Side-chain preferences of a nanobody against an archaeal OB domain protein

The target is an OB domain-containing protein from Archaea, and the sequence used here may represent a single domain of it: MANKRARRRGILKSSVQRLQVKDLKPNRPINRLDLIVLRVYPRRLIYSETYTGPVAAACGRDETGLVGIILWNEQIDLIRIGDIIRFESGWCQMRDGELVVSTGLHGKLRIIDR

Its site combines strand residues, among them asparagine, tryptophan, glutamine and arginine, with neighbouring loops. The binder is a 116-residue nanobody that starts from this sequence: EVKLVESGGGLVQPGGSLRLSCAASGSTFTFNSMGWYRQTPGKQRDLVADIYRSGATSYGDSVKGRFTISRDNTKNTVYLQMNSLKPEDTAVYYCYGSDVFFGPYWGQGTQVTVSS

Structure prediction before any mutation:
């Protein structure tokens, strides 16, 4: 029993290196995070030195909690309420006292269930 | 266009000190957060310390009390003062910076070696 549980826990942590919302910390990479999209807010145009284009906030969850999502460009139109989405090589940061997740500069966002 | 350049790495004896610097170039904007990760061969990068524009900081458990992070927002530069260095601090140290909307940006890394 204990060896099988330890191996399963180790395999799950190792093979997917996935996080749950409860494990998120700011300024950390996200190897893998799966969320159900609960809400997508209206987009805004942002003009900054690092990014010019549309941005939308969204809200998602897993079985452990809720988290904010930042979506850019084509991601905004890709995502629908009710989608199960996957972040790979994403980024977690603190914005206005709340944790938010995104693909960051180099991450990927996929729909894994609709 | 935005480039982060680390400096200050090198070889030091156990118990010694080093000061790392990381300057952003190619833009005049100020990062929302800046910080340091480190990586040993075959392992993932570990957070060493980070600091927000406001001055708020956090540290990895293994470096608390020995390392101090600071930043100069006017120079868009982050510093890591490393005291009481141990062999287990040997790693490549990577600077990062992150904006409110976009990031993170990573530096190329600087080697720190703690050995007698």
């Amino acid at each position: 029993m204990a060896n099988k549980r330890a191996r399963r826990r180790g395999i799950l942590k190792s093979s997917v290196q996935r996080l749950q919302v409860k494990d998120l910390k700011p300024n950390r990479p996200i190897n893998r995070l799966d969320l159900i999209v609960l809400r997508v807010y209206p987009r805004r145009l942002i003009y900054s030195e690092t990014y010019t284009g549309p941005v939308a906030a969204a809200c998602g969850r897993d079985e452990t909690g809720l988290v904010g999502i930042i979506l850019w460009n084509e991601q905004i139109d890709l995502i629908r309420i009710g989608d199960i989405i996957r972040f790979e090589s994403g980024w977690c940061q603190m914005r206005d006292g709340e944790l938010v997740v995104s693909t960051g500069l180099h991450g990927k966002l996929r729909i894994i269930d609709r | 266009e935005v480039k982060l350049v680390e400096s200050g790495g090198g070889l030091v004896q156990p118990g010694g000190s080093l000061r790392l610097s990381c300057a952003a170039s190619g833009s005049t904007f100020t990062f929302n957060s800046m910080g340091w990760y480190r990586q040993t061969p075959g392992k993932q990068r570990d957070l060493v310390a980070d600091i927000y524009r406001s001055g708020a900081t956090s540290y990895g458990d293994s470096v608390k009390g020995r390392f101090t992070i600071s930043r100069d927002n006017t120079k868009n530069t982050v510093y890591l003062q490393m005291n009481s260095l141990k062999p287990e601090d040997t790693a490549v140290y990577y600077c990062y910076g992150s904006d409110v909307f976009f990031g993170p940006y990573w530096g190329q890394g600087t080697q720190v070696t703690v050995s007698s």

Both chains are numbered sequentially, so nanobody positions follow no antibody numbering scheme. All structures and outcomes below are computed, and none is measured. Each round makes substitutions in the parent, the best design up to that point, and is compared with it.

The first round, F102D, replaces a CDR3 phenylalanine that rests against the target's Tyr51, Trp72 and Leu105. Predicted affinity decreases. Aspartate forms hydrogen bonds to the target's Ser48 and Thr50, but these apparently cannot compensate for leaving a hydrophobic patch uncovered.

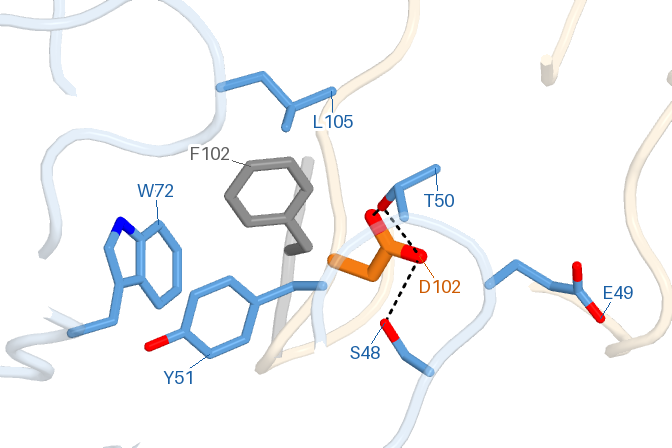
F102D is shown with the target's Ser48, Thr50, Tyr51, Trp72 and Leu105, with the old side chain in gray, the new one in orange and target residues in blue. Only one of the repeated predictions is pictured each time, with dashes for its possible hydrogen bonds; only those that persist from model to model count as bonds in the text.

D99Y changes a CDR3 aspartate that is hydrogen-bonded to the target's Thr50. The variant underperforms in silico. Tyrosine leans on Thr50 and bonds through its backbone to the target's Gln93, while CDR1 adds contacts with the target's Ser48 and Glu49. The lost hydrogen bond to Thr50 may be worth more than these gains.

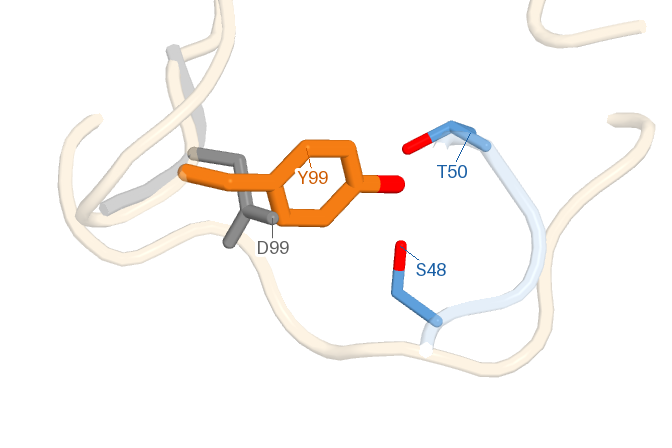
D99Y is shown beside the target's Ser48 and Thr50.

T28G/F101Y alters a CDR1 threonine bonded to the target's Glu49 and a CDR3 phenylalanine lying against its Ile46 and Arg95. The pair comes out ahead in the prediction and becomes the parent. Gly28 has no lasting contact, whereas Tyr101 keeps both ring contacts and adds a hydrogen bond to the target's Arg44. That bond is a plausible benefit, although neither substitution is tested alone.

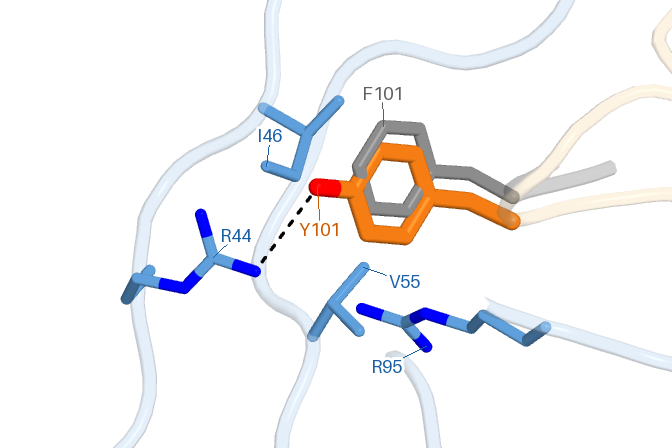
F101Y is shown among the target's Arg44, Ile46, Val55 and Arg95.

Next, P104V exchanges the CDR3 proline that sits against the target's Trp91. Predicted affinity falls. Valine still reaches Trp91, but two other hydrogen bonds disappear: one from the binder's Ser98 to the target's Gln93, and one joining the backbones of the binder's Gly103 and the target's Leu105. Proline restricts backbone rotation, so it probably helps hold the loop in shape.

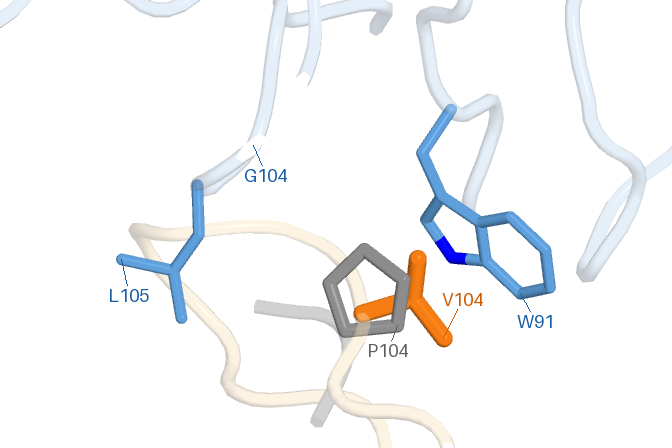
P104V is shown with the target's Trp91, Gly104 and Leu105.

Y96E substitutes a CDR3 tyrosine that contacts the target's Asn27 and Trp91. This variant falls far behind in the prediction, and no reliable binding arrangement emerges. A likely explanation is that glutamate removes a broad ring and brings a charge, costly to bury, next to the tryptophan.

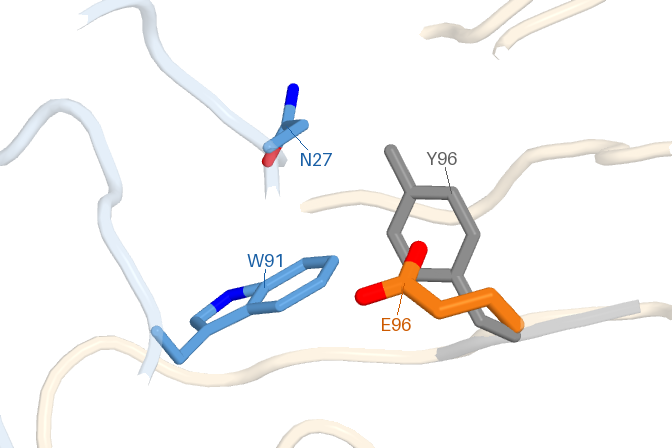
Y96E is laid onto the parent's pose beside the target's Asn27 and Trp91.

In S33T/V100L, the CDR1 serine has a hydrogen bond to the target's Asn27, while the CDR3 valine touches the target's Arg95 and bonds through its backbone to Gln93. Predicted affinity is essentially unchanged, and the parent is retained. Thr33 only grazes Asn27, Leu100 keeps just the backbone bond, and the binder's Ser98 loses its bond to Gln93. The contacts do not explain why these losses cost so little.

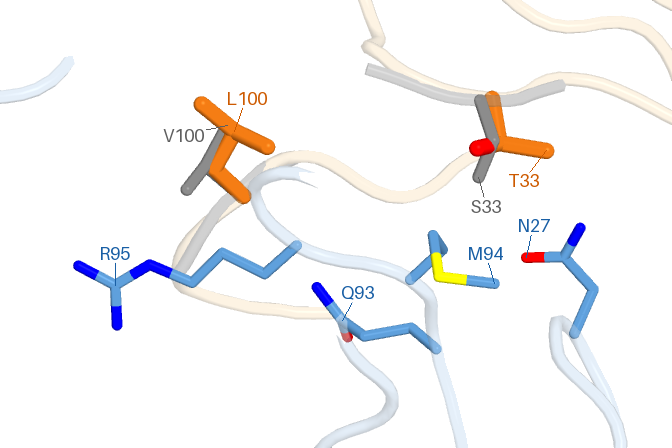
S33T/V100L is shown with the target's Asn27, Gln93, Met94 and Arg95.

Y52L acts on CDR2, where tyrosine forms a hydrogen bond to the target's Asn27 and lies against Met94. The design underperforms its parent in silico. Leucine makes no consistent target contact, presumably because it is shorter and has no hydroxyl. A new contact between the framework's Tyr37 and the target's Arg28 seems insufficient to replace what is lost.

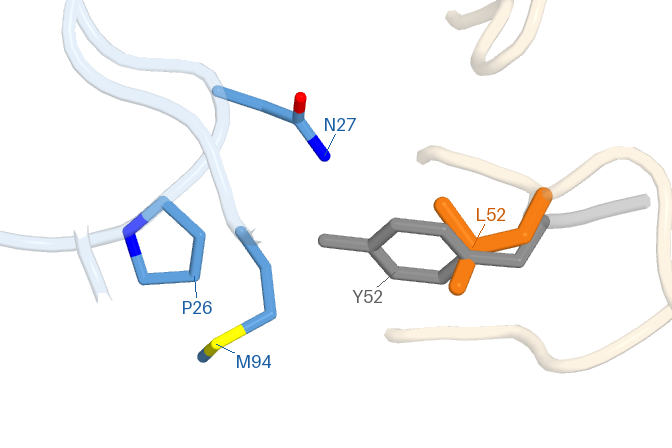
Y52L is shown near the target's Pro26, Asn27 and Met94.

D99N returns to the aspartate bonded to the target's Thr50, this time with a neutral residue of similar shape. Predicted affinity decreases. Asn99 has a backbone bond to the target's Gln93, and the binder's Tyr101 gains a hydrogen bond to Arg95, but the bond to Thr50 is gone. Since tyrosine also loses it, the position appears to favor a carboxylate, a strong hydrogen-bond acceptor.

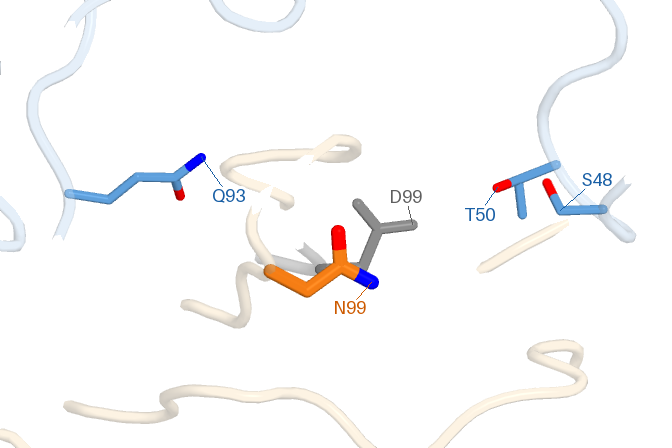
D99N is shown with the target's Ser48, Thr50 and Gln93.

Y101E replaces the tyrosine that bonds to the target's Arg44 and covers Ile46 and Arg95. It comes out behind in the prediction. Glutamate forms a salt bridge with Arg95 but gives up the other contacts, and the binder's Tyr52 loses touch with the target's Met94. An exposed charge pair probably offers less here than a ring lying across nonpolar surface.

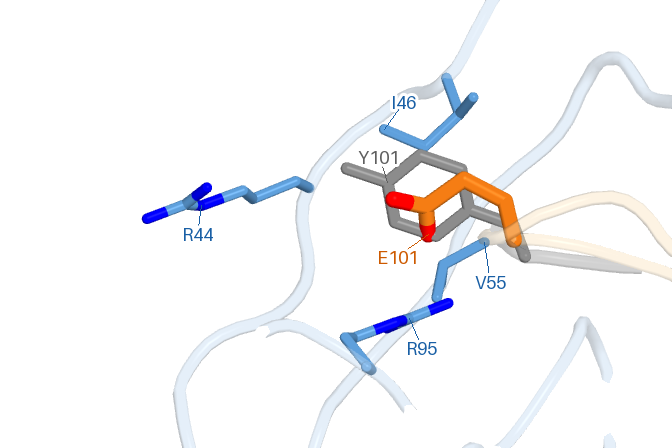
Y101E is shown among the target's Arg44, Ile46, Val55 and Arg95.

V100G/Y101F removes the valine side chain touching the target's Arg95, together with the tyrosine hydroxyl at the position bonded to Arg44. In silico, the combination underperforms. Gly100 makes backbone bonds to the target's Gln93 and Arg95, while Phe101 contacts Ile46, Val55 and Arg95 but has no bond to Arg44. The missing hydroxyl, the missing valine contact or a more flexible loop could each be responsible.

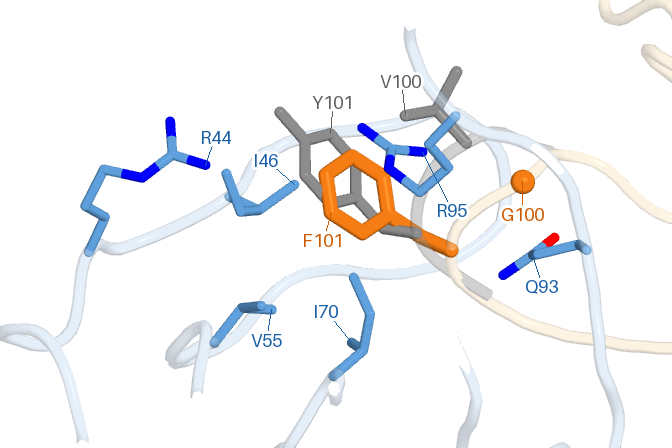
V100G/Y101F is shown with the target's Arg44, Ile46, Val55, Ile70, Gln93 and Arg95.

Y96L puts an aliphatic side chain in place of the ring that meets the target's Asn27 and Trp91. Predicted affinity decreases sharply, and the binder cannot be placed with confidence. Because leucine, like glutamate, fares badly, charge alone is an unlikely explanation. The position seems to need a flat aromatic surface.

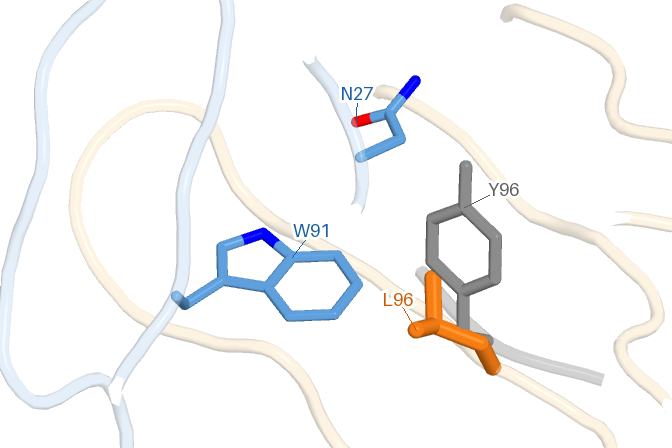
Y96L is shown with the target's Asn27 and Trp91.

Y96F takes only the hydroxyl from that same tyrosine against the target's Asn27 and Trp91. The variant outperforms the parent in silico and replaces it. Phenylalanine preserves both contacts, and the binder's Asn32 gains a hydrogen bond to the target's Gln93. The tyrosine hydroxyl had no hydrogen-bond partner on the target, so removing it may spare the cost of burying a polar group.

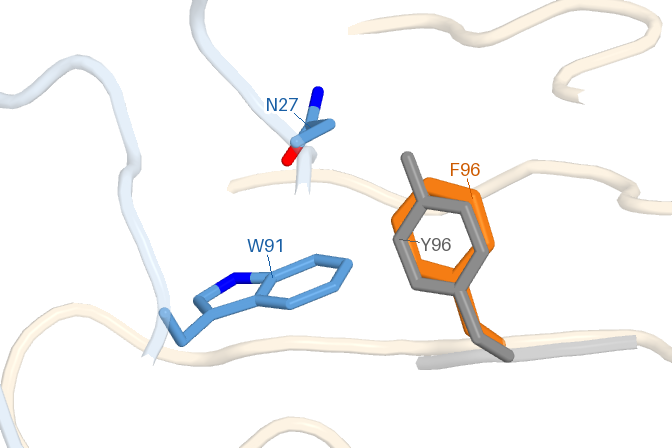
Y96F is shown beside the target's Asn27 and Trp91.

S98V changes a CDR3 serine that, in this parent, only brushes the target's Trp91 and Gln93. Predicted affinity increases, and the substitution is carried forward. Valine settles against both residues, probably filling space that serine left open. The gain comes even though the binder's Asn32 loses its bond to Gln93 and its Asp50 lies less closely against the target's Asn27.

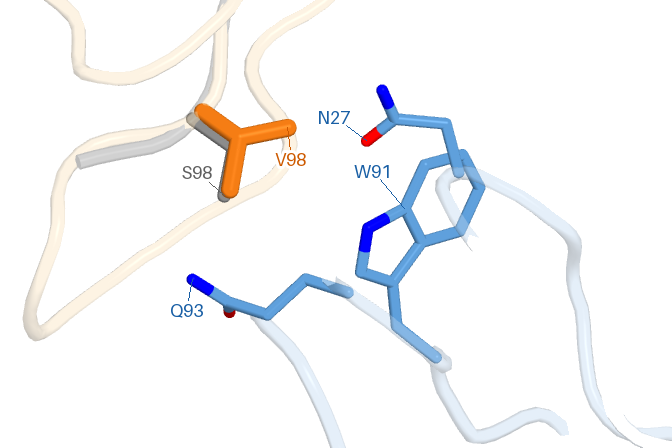
S98V is shown with the target's Asn27, Trp91 and Gln93.

P104S introduces a small polar residue in place of the proline on the target's Trp91. It underperforms by a wide margin in silico, leaving no dependable model of the complex. Serine offers neither proline's nonpolar ring nor its backbone constraint, and both losses may matter.

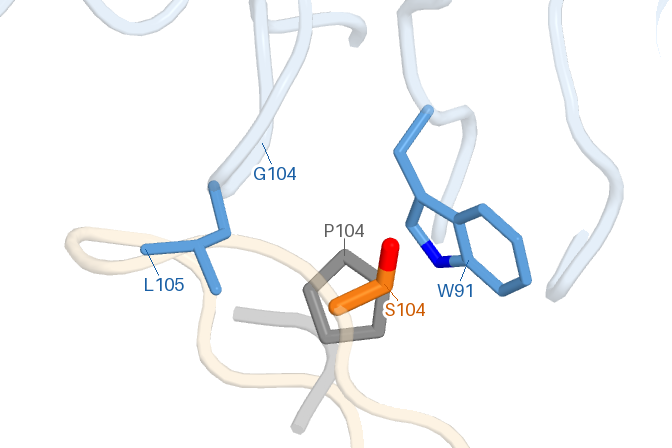
P104S is shown near the target's Trp91, Gly104 and Leu105.

F102I revisits the phenylalanine covering the target's Tyr51, Trp72 and Leu105. The variant is about level in the prediction, so phenylalanine stays. Isoleucine keeps all three contacts and also reaches Thr50. Taken with the aspartate result, this suggests that the patch needs hydrophobic bulk, which need not be aromatic.

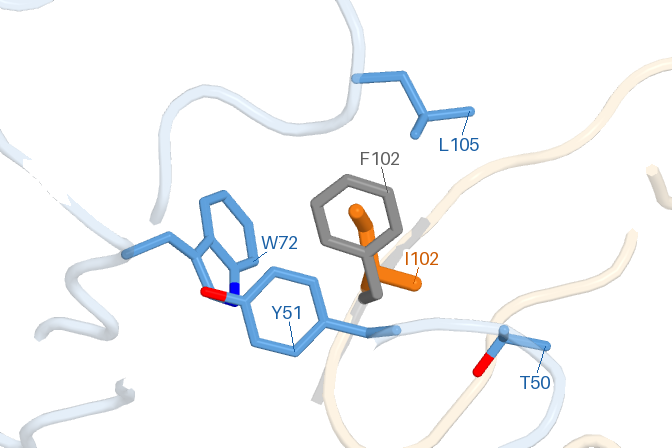
F102I is shown among the target's Thr50, Tyr51, Trp72 and Leu105.

P104L sets a larger hydrophobic residue where proline meets the target's Trp91. Predicted affinity drops steeply, and the binder's placement becomes uncertain. As with valine, nonpolar character is evidently not enough, which points to proline's compact shape or its hold on the backbone.

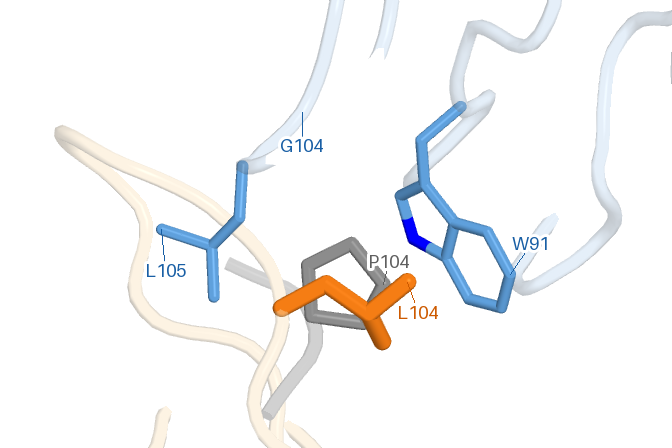
P104L is laid onto the parent's pose with the target's Trp91, Gly104 and Leu105.

P104E exchanges the same proline on the target's Trp91 for an acidic residue. It comes out far behind in the prediction, without a credible binding arrangement. A charge beside the tryptophan may add a penalty, but loss of the proline ring is what all the variants here share. Valine's milder decline arose in an earlier parent, so it is not strictly comparable.

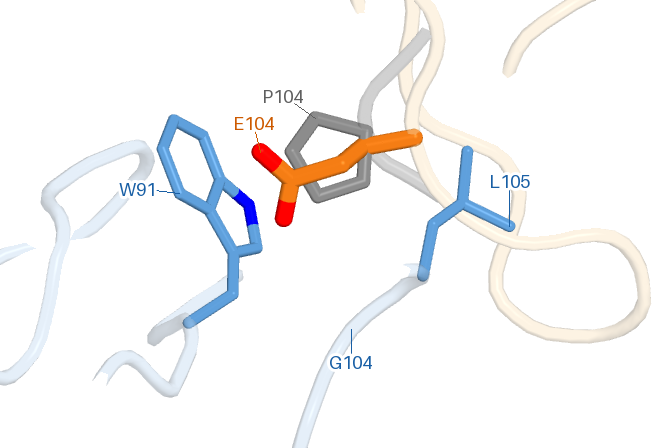
P104E is laid onto the parent's pose near the target's Trp91, Gly104 and Leu105.

The best design overall carries T28G/Y96F/S98V/F101Y. It far outperforms the starting nanobody in silico, and its interface is predicted with confidence. Its sequence is: EVKLVESGGGLVQPGGSLRLSCAASGSGFTFNSMGWYRQTPGKQRDLVADIYRSGATSYGDSVKGRFTISRDNTKNTVYLQMNSLKPEDTAVYYCFGVDVYFGPYWGQGTQVTVSS

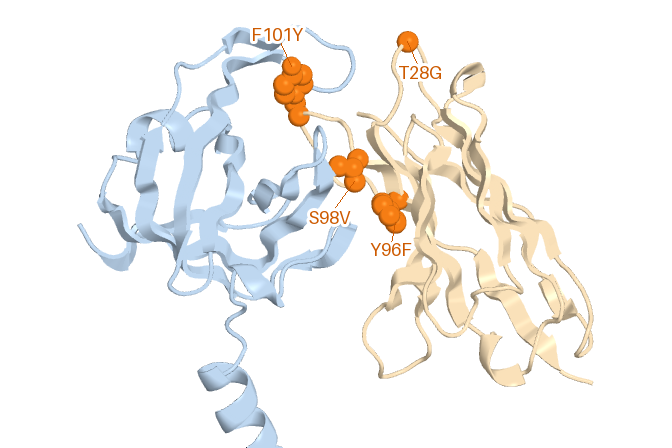
The final complex is shown with the target in pale blue, the binder in pale orange and the side chains that differ from the start as orange spheres.

The predictions favor a binder that surrounds the target's Trp91 with closely fitting nonpolar side chains. Phenylalanine is preferred at binder position 96, valine at 98 and proline at 104, with the framework's Trp106 completing the group. Positions 96 and 104 are the most sensitive of those tested. At the adjoining patch formed by the target's Tyr51, Trp72 and Leu105, position 102 needs a bulky hydrophobic residue, either phenylalanine or isoleucine.

Position 101 favors an aromatic ring over the target's Ile46. Tyrosine is retained, although its benefit is never isolated and its bond to Arg44 is absent from the final model, which shows a backbone bond to Trp72 instead. Among polar contacts, the predictions favor Asp99 for the target's Thr50 and Tyr52 for its Asn27, which also bonds to the binder's Ser33, Tyr37 and Asp50.

The predictions argue against acidic residues at binder positions 96, 101, 102 and 104, against trading the rings at 52 and 96 for leucine, and against replacing Asp99 or Pro104. On this target, a new hydrogen bond or salt bridge is not expected to repay the loss of a well-fitted hydrophobic contact.